Student: The target is an arsenite-transporting ATPase from Nocardioidaceae, or possibly one domain of it, and the binder is a nanobody, numbered sequentially along its chain.

Target: MVSIRVFEPALCCNTGVCGEDVDQALVSFSADLEFLISQGVDISRHNLANDTAAFIQNPVVANFIGAVGSEGLPLVLVDNVAVLTGRYPTREMLVRYAGLASAGAKTLPLATVPSQGCCGGPSSSCC

Starting nanobody: QVQLVESGGGLVQAGGSLRLSCAASGITSSIAAAGWYRQAPGKERELVAGIFVNIGLPYYADSVKGRFTISRDNAKNTVYLQMNSLKPEDTAVYYCAAVFENLPPQPYWGQGTQVTVSS

Folding the sequences together gives this model.
């Protein structure tokens, strides 16, 4: 069972950039985190502002912050090994880190690209 | 060989102050992050204060906020813990731990220094 730890910066409204793009990434990450927890994945998030002890007590994290500073966050560790820095992981990344990439393919048909703008109709002139 | 040398422990009455020092020697690399831990008899070692040296960001456990202050002197590769308004429950062995730039991310520990606060 792998462990996933996401160390995130101390930010004002979610990520320290109260703009649309950053808010969307944080919203997506928060939802993805909840999903993975519901699947039994050992994943947690740690914010520098309110969980600073977790940063200091992890030598990998402490060394990273000491060398790069808080600008290098978010930092994602899988089994205590850094795998992503500087951005939040996508759901696809988290699923891959957790080893869930497989079988439970109860993917809804809506997961296929509904924007078949090329349509299935005009014989072969699809994208 | 990297060594952390702690000093400043001792016996003090409640309400008093002590200043602990943790000096890194035997190395040219700078401290990247450091922490002061304490362990009372029969208890687990706990982090009481820490600092990220590069950004100067301190951390304090709730039990010591407002009473302890961590600081650094980069020229001396030294970290300090100023302990004010000491209480008997602060009695413990205090350990300094640090990670260093350009070394594998593992903690180096000092030998510990006894702090005893009498009432």
């Amino acid at each position: 069972m792998v462990s996933i730890r996401v160390f995130e910066p101390a930010l004002c409204c979610n990520t320290g950039v109260c703009g649309e793009d950053v808010d969307q990434a944080l919203v997506s990450f928060s939802a993805d985190l909840e999903f993975l927890i519901s699947q039994g994945v050992d994943i947690s998030r740690h914010n520098l502002a309110n969980d600073t002890a977790a940063f200091i007590q992890n030598p990998v994290v402490a060394n990273f912050i000491g060398a790069v500073g808080s600008e290098g966050l978010p930092l994602v560790l899988v089994d205590n090994v850094a795998v992503l820095t500087g951005r939040y992981p996508t759901r696809e990344m988290l699923v891959r880190y957790a080893g869930l990439a497989s079988a439970g393919a109860k993917t809804l048909p809506l997961a296929t690209v509904p924007s078949q703008g090329c349509c299935g109709g005009p014989s072969s002139s699809c994208c | 060989q990297v060594q952390l040398v702690e000093s400043g422990g001792g016996l003090v009455q409640a309400g008093g102050s002590l200043r602990l020092s943790c000096a890194a020697s035997g190395i040219t690399s700078s401290i990247a992050a450091a922490g002061w831990y304490r362990q009372a008899p029969g208890k687990e070692r706990e982090l009481v204060a820490g600092i990220f040296v590069n950004i100067g960001l301190p951390y304090y456990a709730d039990s010591v906020k407002g009473r302890f202050t961590i600081s650094r002197d980069n020229a001396k590769n030294t970290v300090y813990l100023q302990m004010n308004s000491l209480k008997p429950e602060d009695t413990a062995v205090y350990y300094c731990a640090a990670v260093f730039e350009n070394l594998p991310p593992q903690p180096y520990w000092g030998q510990g220094t006894q702090v005893t606060v009498s009432s």

How does the starting design sit?

Tutor: It lies against a mostly helical patch of the target. From CDR2, Phe52 and Tyr59 cover a largely nonpolar surface around target Ile56, helped by framework Leu47, while Asn54 hydrogen-bonds to the backbone of target Gly66. CDR3 rests on target Pro59, Val60, Ala62 and Asn63, and CDR1 touches Ala62 and Gly66. Every structure and every effect on binding here comes from computation, not measurement.

Student: The first trial is F52N. Binder Phe52 lies against target Thr52, Phe55, Ile56, Ala62 and Ile65. What happens?

Tutor: The variant is a far poorer predicted binder. It has no reliable pose, so its contacts cannot be read. A small polar amide is probably ill suited to such greasy surroundings. The starting design remains the parent, the best so far, on which each new mutation is made.

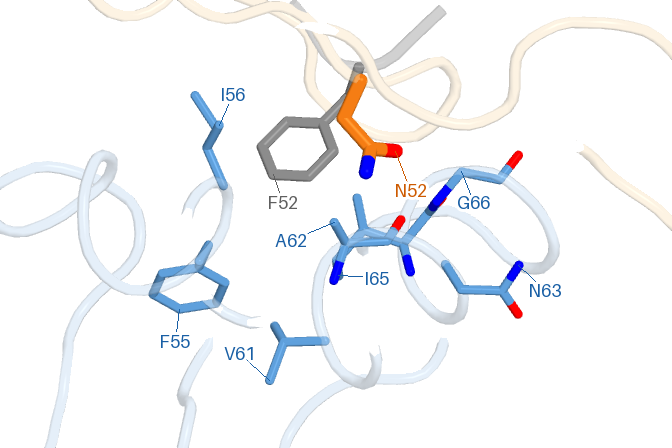
F52N overlaid on the parent's pose near target Phe55, Ile56 and Ile65, with the old side chain gray, the new one orange and target residues blue. Each close-up shows one of several predicted models, with close polar atoms joined by dashes; the description keeps to bonds found in a majority of the models.

Student: What about P107Y in CDR3, where the proline touches only target Pro59?

Tutor: That is predicted to strengthen binding, and it becomes the parent. Tyr107 keeps the Pro59 contact, reaches target Ile56 and hydrogen-bonds to its backbone, although binder Val99 loses touch with target Ala62. The longer reach may explain the gain in this design.

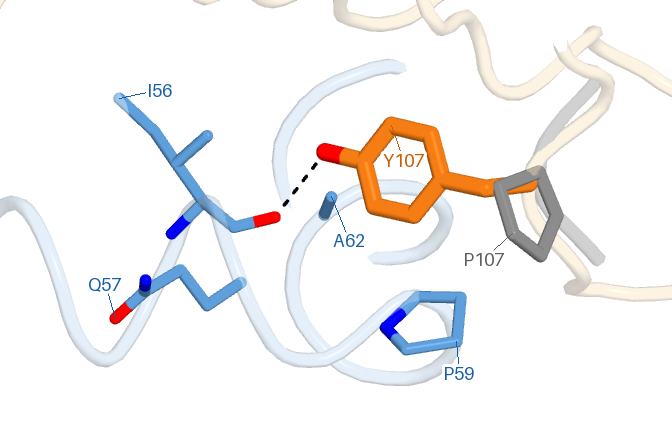
P107Y beside target Ile56, Gln57 and Pro59.

Student: Binder Tyr59 covers target Thr52, Ala53 and Ile56. How does Y59Q fare?

Tutor: It is predicted to impair binding, so tyrosine stays. Gln59 still meets Thr52 and Ala53 but not Ile56. A polar amide likely makes a worse cover for this patch than a broad ring.

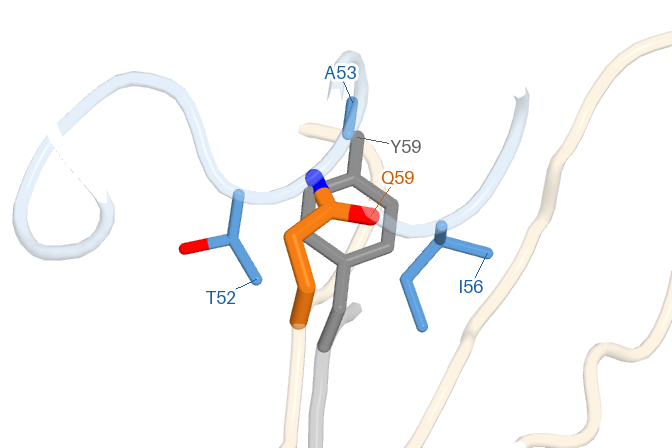
Y59Q with target Thr52, Ala53 and Ile56.

Student: Y107I replaces the tyrosine that touches target Ile56 and Pro59 and bonds to the Ile56 backbone. What follows?

Tutor: Predicted binding is about the same, and the parent stands. Ile107 touches only Pro59, while binder Val99 regains target Ala62. That may compensate, and the hydrogen bond appears dispensable.

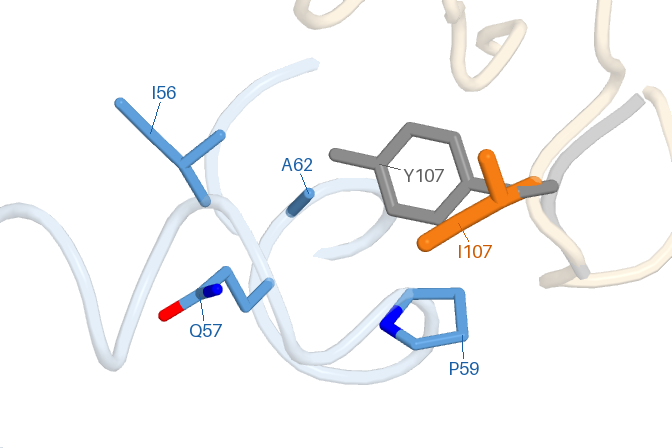
Y107I near target Ile56 and Pro59.

Student: Now Y59F and P105I together. Binder Tyr59 sits on target Thr52, Ala53 and Ile56, and Pro105 on target Val60 and Asn63.

Tutor: The pair leaves predicted binding essentially unchanged and is not kept. Phe59 holds the same contacts, suggesting the hydroxyl matters little. Ile105 adds target Pro59, but the backbone of binder Phe100 loses its hydrogen bond to target Asn63. Opposing effects could be cancelling.

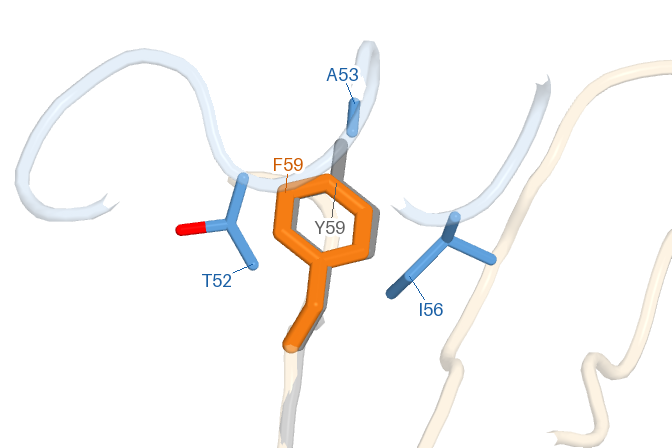
Y59F against target Thr52, Ala53 and Ile56.

Student: And F52L? In this parent, binder Phe52 contacts target Phe55, Ile56, Ala62 and Ile65.

Tutor: This is a better predicted binder and takes over as the parent. Leu52 keeps Ile56, Ala62 and Ile65 while giving up Phe55. Nearby, binder Ile55 gains target Ile65 and Gly69, and binder Leu57 gains target Thr52. Perhaps a more compact hydrophobic side chain lets the rest of CDR2 settle closer.

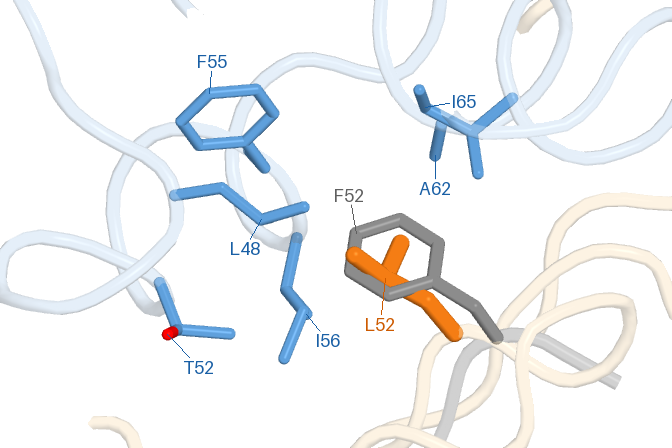
F52L among target Phe55, Ile56, Ala62 and Ile65.

Student: What does Y59M do to binder Tyr59's hold on target Thr52, Ala53 and Ile56?

Tutor: It makes little difference to predicted binding, so tyrosine is retained. Met59 reaches the same residues, and binder Ile55 picks up target Leu48. Set beside the glutamine result, this suggests that nonpolar bulk matters more here than aromaticity.

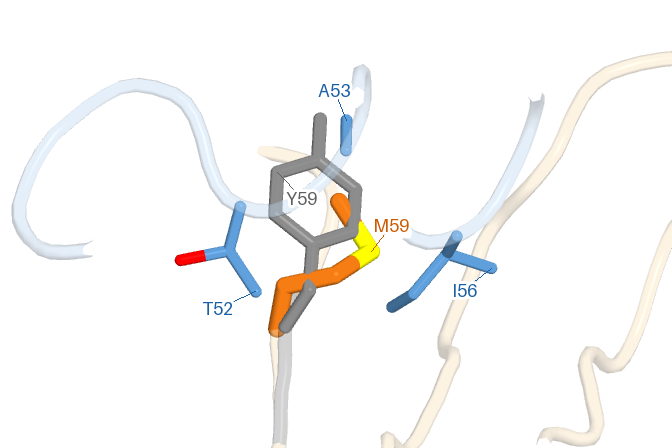
Y59M facing target Thr52, Ala53 and Ile56.

Student: In CDR1, Ala32 only grazes target Ala62 and Gly66. How about A32V?

Tutor: The variant is a comparable predicted binder and is set aside. Val32 rests against Gly66, but that extra contact seems too small to matter.

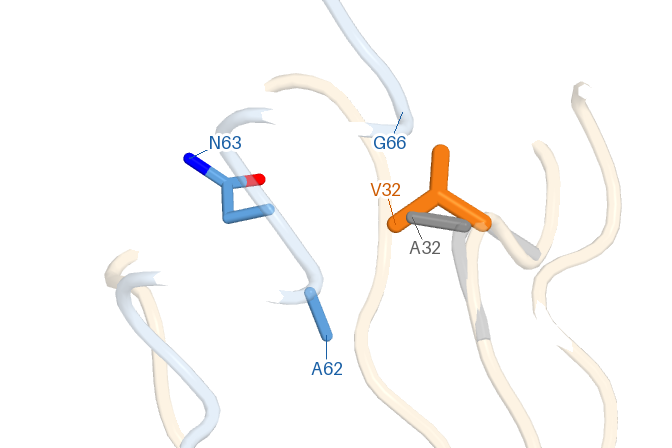
A32V near target Ala62, Asn63 and Gly66.

Student: Binder Asn54 touches target Gly66 and hydrogen-bonds to the backbone at Ile65 and Gly66. What comes of N54V?

Tutor: Predicted binding holds roughly steady, and the parent keeps asparagine. Val54 stays on Gly66 without the hydrogen bonds. They may be worth little overall, since polar groups must give up water to form them.

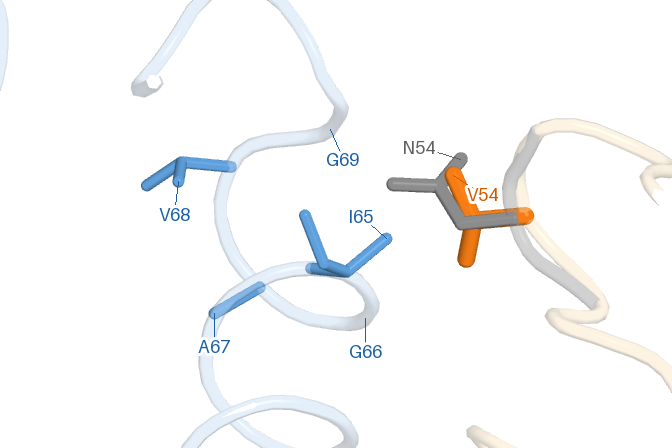
N54V beside target Ile65 and Gly66.

Student: And Q106R, where the binder's glutamine just brushes target Pro59?

Tutor: It is predicted neither to strengthen nor to weaken binding appreciably, and is dropped. Arg106 is just as peripheral, so its charge probably finds no partner.

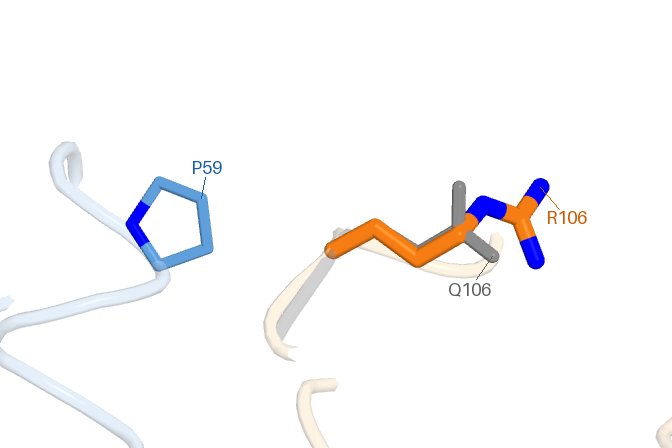
Q106R with target Pro59.

Student: Binder Leu52 nestles against target Ile56, Ala62 and Ile65. What is the effect of L52M?

Tutor: It is predicted to weaken binding, so leucine stays. Met52 gains Phe55 but loses Ala62. Binder Asn54 picks up target Gly69, yet binder Ile55 lets go of it, and binder Leu57 loses target Leu48 and Thr52. Methionine is hydrophobic too, so its longer, unbranched shape is the likely trouble, unsettling the neighbouring loop.

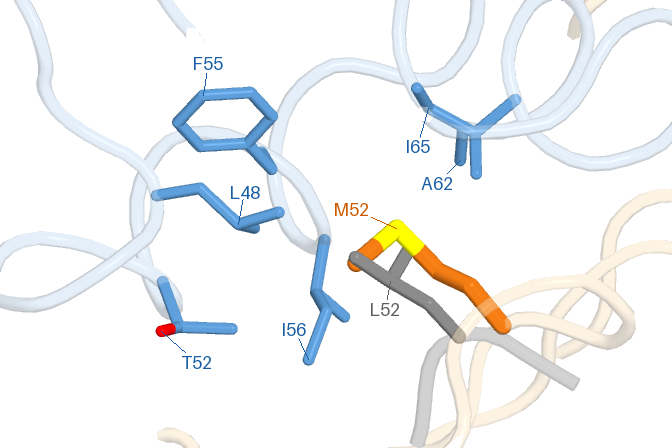
L52M among target Phe55, Ile56, Ala62 and Ile65.

Student: A32Q puts a polar side chain where the binder's alanine skims target Ala62 and Gly66. Does that matter?

Tutor: Predicted binding hardly moves, and alanine is kept. Gln32 touches Gly66 and hydrogen-bonds to target Asn63. A bond at the rim may simply replace one with water.

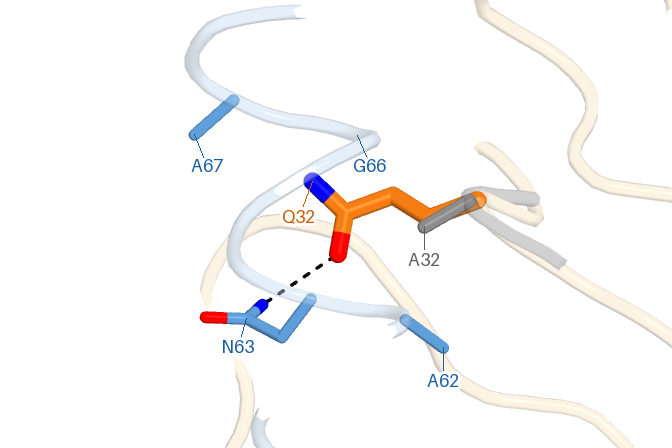
A32Q near target Asn63 and Gly66.

Student: What about F100H with L103T? Binder Phe100 bonds through its backbone to target Asn63, which Leu103 scarcely reaches.

Tutor: The result is a similar predicted binder, and neither mutation is carried forward. His100 keeps the bond, Thr103 stays marginal, and binder Ile55 gains target Leu48. A main-chain bond can survive a change of side chain, which likely explains the tolerance.

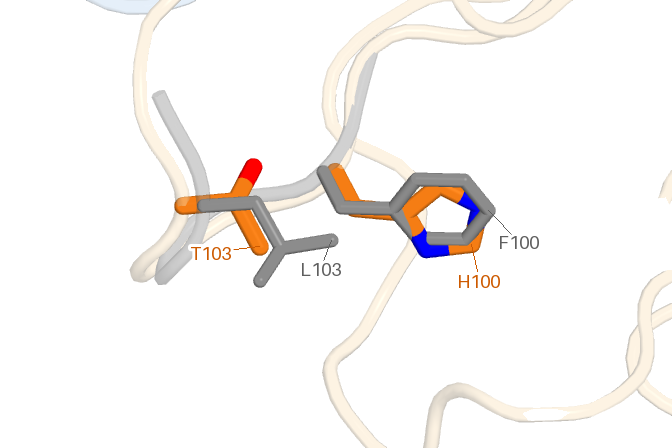
F100H and L103T, with no target residue near enough to be drawn.

Student: Take L52V with E101T. Binder Leu52 contacts target Ile56, Ala62 and Ile65, while Glu101 lightly meets target Asn63 and Gly66.

Tutor: Together they are predicted to impair binding severely, and the parent stands. Val52 loses Ala62, while Thr101 remains at the fringe. CDR2 contacts shift too: Asn54 trades target Gly66 for Gly69, Ile55 trades target Gly69 for Leu48, and Leu57 loses target Leu48. Valine may be too short for the site, but a share for E101T cannot be excluded.

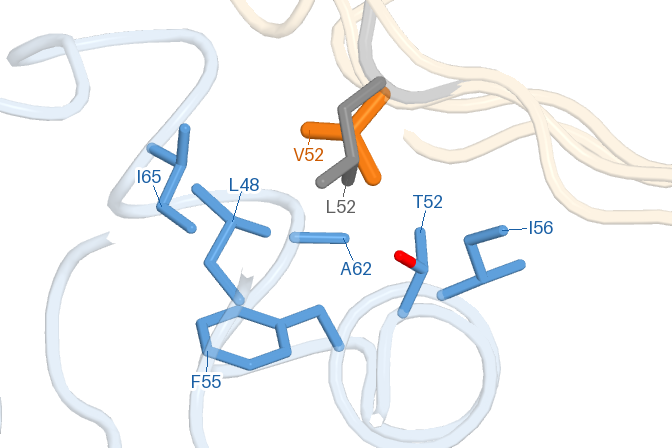
L52V with target Ile56, Ala62 and Ile65.

Student: How do F100T and Y107L fare together? Binder Phe100 has its backbone bond to target Asn63. Tyr107 touches target Ile56, Gln57 and Pro59 and bonds to the Ile56 backbone.

Tutor: Predicted binding is much as before, so neither is adopted. Thr100 preserves the backbone bond, and Leu107 touches only Pro59. Binder Val99 gains target Ala62 and binder Pro105 gains target Pro59, so CDR3 may make up the loss elsewhere.

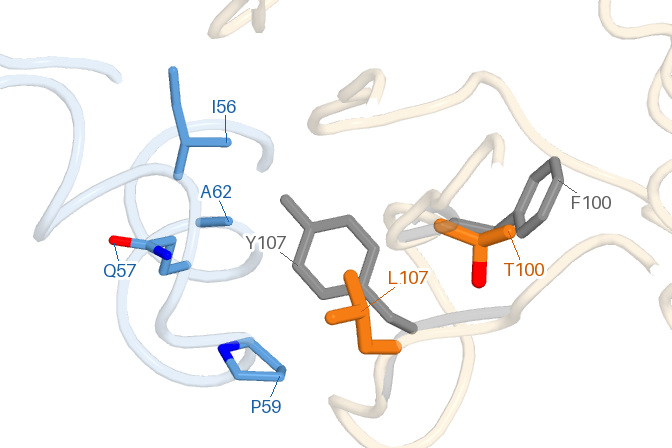
Y107L and F100T, with target Ile56, Gln57, Pro59 and Ala62.

Student: Y107P restores the original proline in place of that same tyrosine, with its bond to target Ile56 and its contacts with Gln57 and Pro59. What then?

Tutor: It is an about equal predicted binder, and tyrosine stays. Pro107 touches only Pro59. Target Ala62 gains binder Val99 but loses binder Leu52, and binder Ile55 reaches target Leu48. Tyrosine's earlier advantage does not show now that Leu52 is present, and the contacts do not clearly say why.

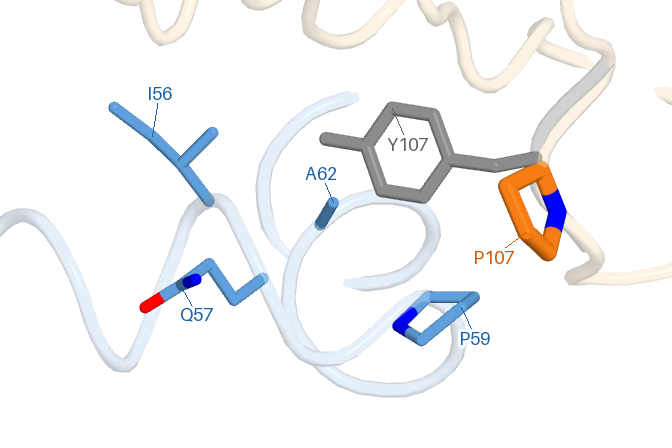
Y107P beside target Ile56, Gln57 and Pro59.

Student: What of N54R with Y107H? Binder Asn54 bonds to the target backbone at Ile65 and Gly66, and Tyr107 bonds to Ile56 while lying along Ile56, Gln57 and Pro59.

Tutor: The pair is predicted to improve binding and becomes the parent. Arg54 hydrogen-bonds to the backbone of Gly66 and Ala67 and lies across Gly66, Val68 and Gly69. His107 keeps the Ile56 bond and touches Gln57 and Pro59. Binder Ile55, Val99 and Pro105 gain target Leu48, Ala62 and Pro59, respectively. Arginine plausibly suits the exposed carbonyls where this helix ends, but the trial cannot separate the two mutations.

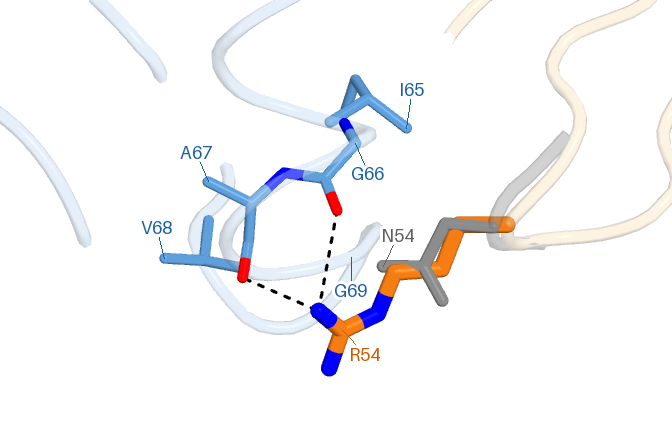
N54R along target Gly66, Ala67, Val68 and Gly69.

Student: And H107L, replacing the histidine that bonds to target Ile56 and touches Gln57 and Pro59?

Tutor: Predicted binding is about level, so histidine remains. Leu107 only brushes those residues and makes no hydrogen bond. Histidine thus seems unnecessary, which points to Arg54 as the likelier source of the preceding gain, without proving it.

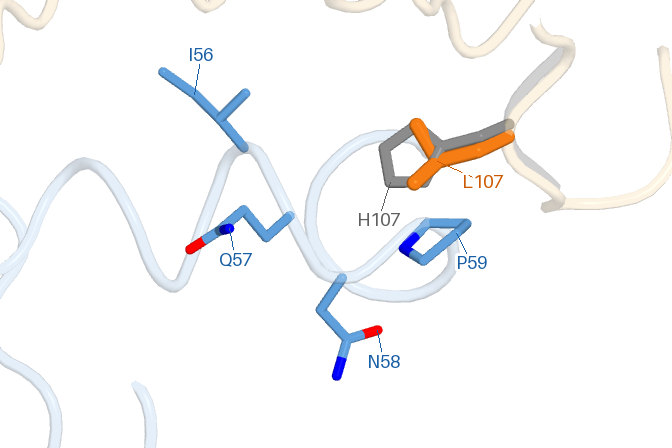
H107L near target Ile56, Gln57 and Pro59.

Student: Which design comes out best overall?

Tutor: The one carrying F52L, N54R and P107H relative to the start. It is a far better predicted binder, and its interface is modelled with confidence.

Final nanobody: QVQLVESGGGLVQAGGSLRLSCAASGITSSIAAAGWYRQAPGKERELVAGILVRIGLPYYADSVKGRFTISRDNAKNTVYLQMNSLKPEDTAVYYCAAVFENLPPQHYWGQGTQVTVSS

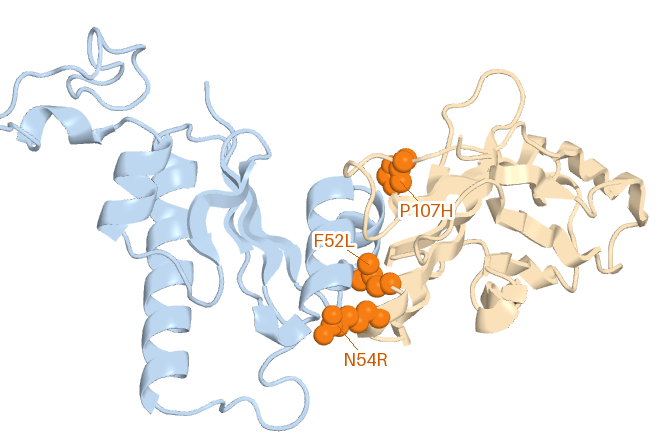
The whole final complex, with the target pale blue, the binder pale orange and side chains that differ from the start as orange spheres.

Student: So what does this target want from a binder?

Tutor: The predictions favor a well-fitted hydrophobic CDR2. Binder position 52, facing target Phe55, Ile56 and Ala62, is the most sensitive tested, and leucine suits it best. Binder Ile55 and Leu57 extend that surface toward target Leu48. Position 59 favors a large, mostly nonpolar side chain over target Thr52 and Ala53, such as tyrosine, methionine or probably phenylalanine. At 54, arginine reaching the target backbone at Gly66 and Ala67 appears favored, though it is never tested alone.

In CDR3, Val99 and Pro105 cover the target around Pro59 and Asn63, while residues 100 and 101 bond to Asn63 through their backbones. Position 107 accepts varied side chains in the later designs, and the changes tried at 32, 100, 103 and 106 offer no clear gain. The predictions argue against asparagine, methionine and probably valine at 52, against glutamine at 59, and against assuming that an extra hydrogen bond at the rim will help.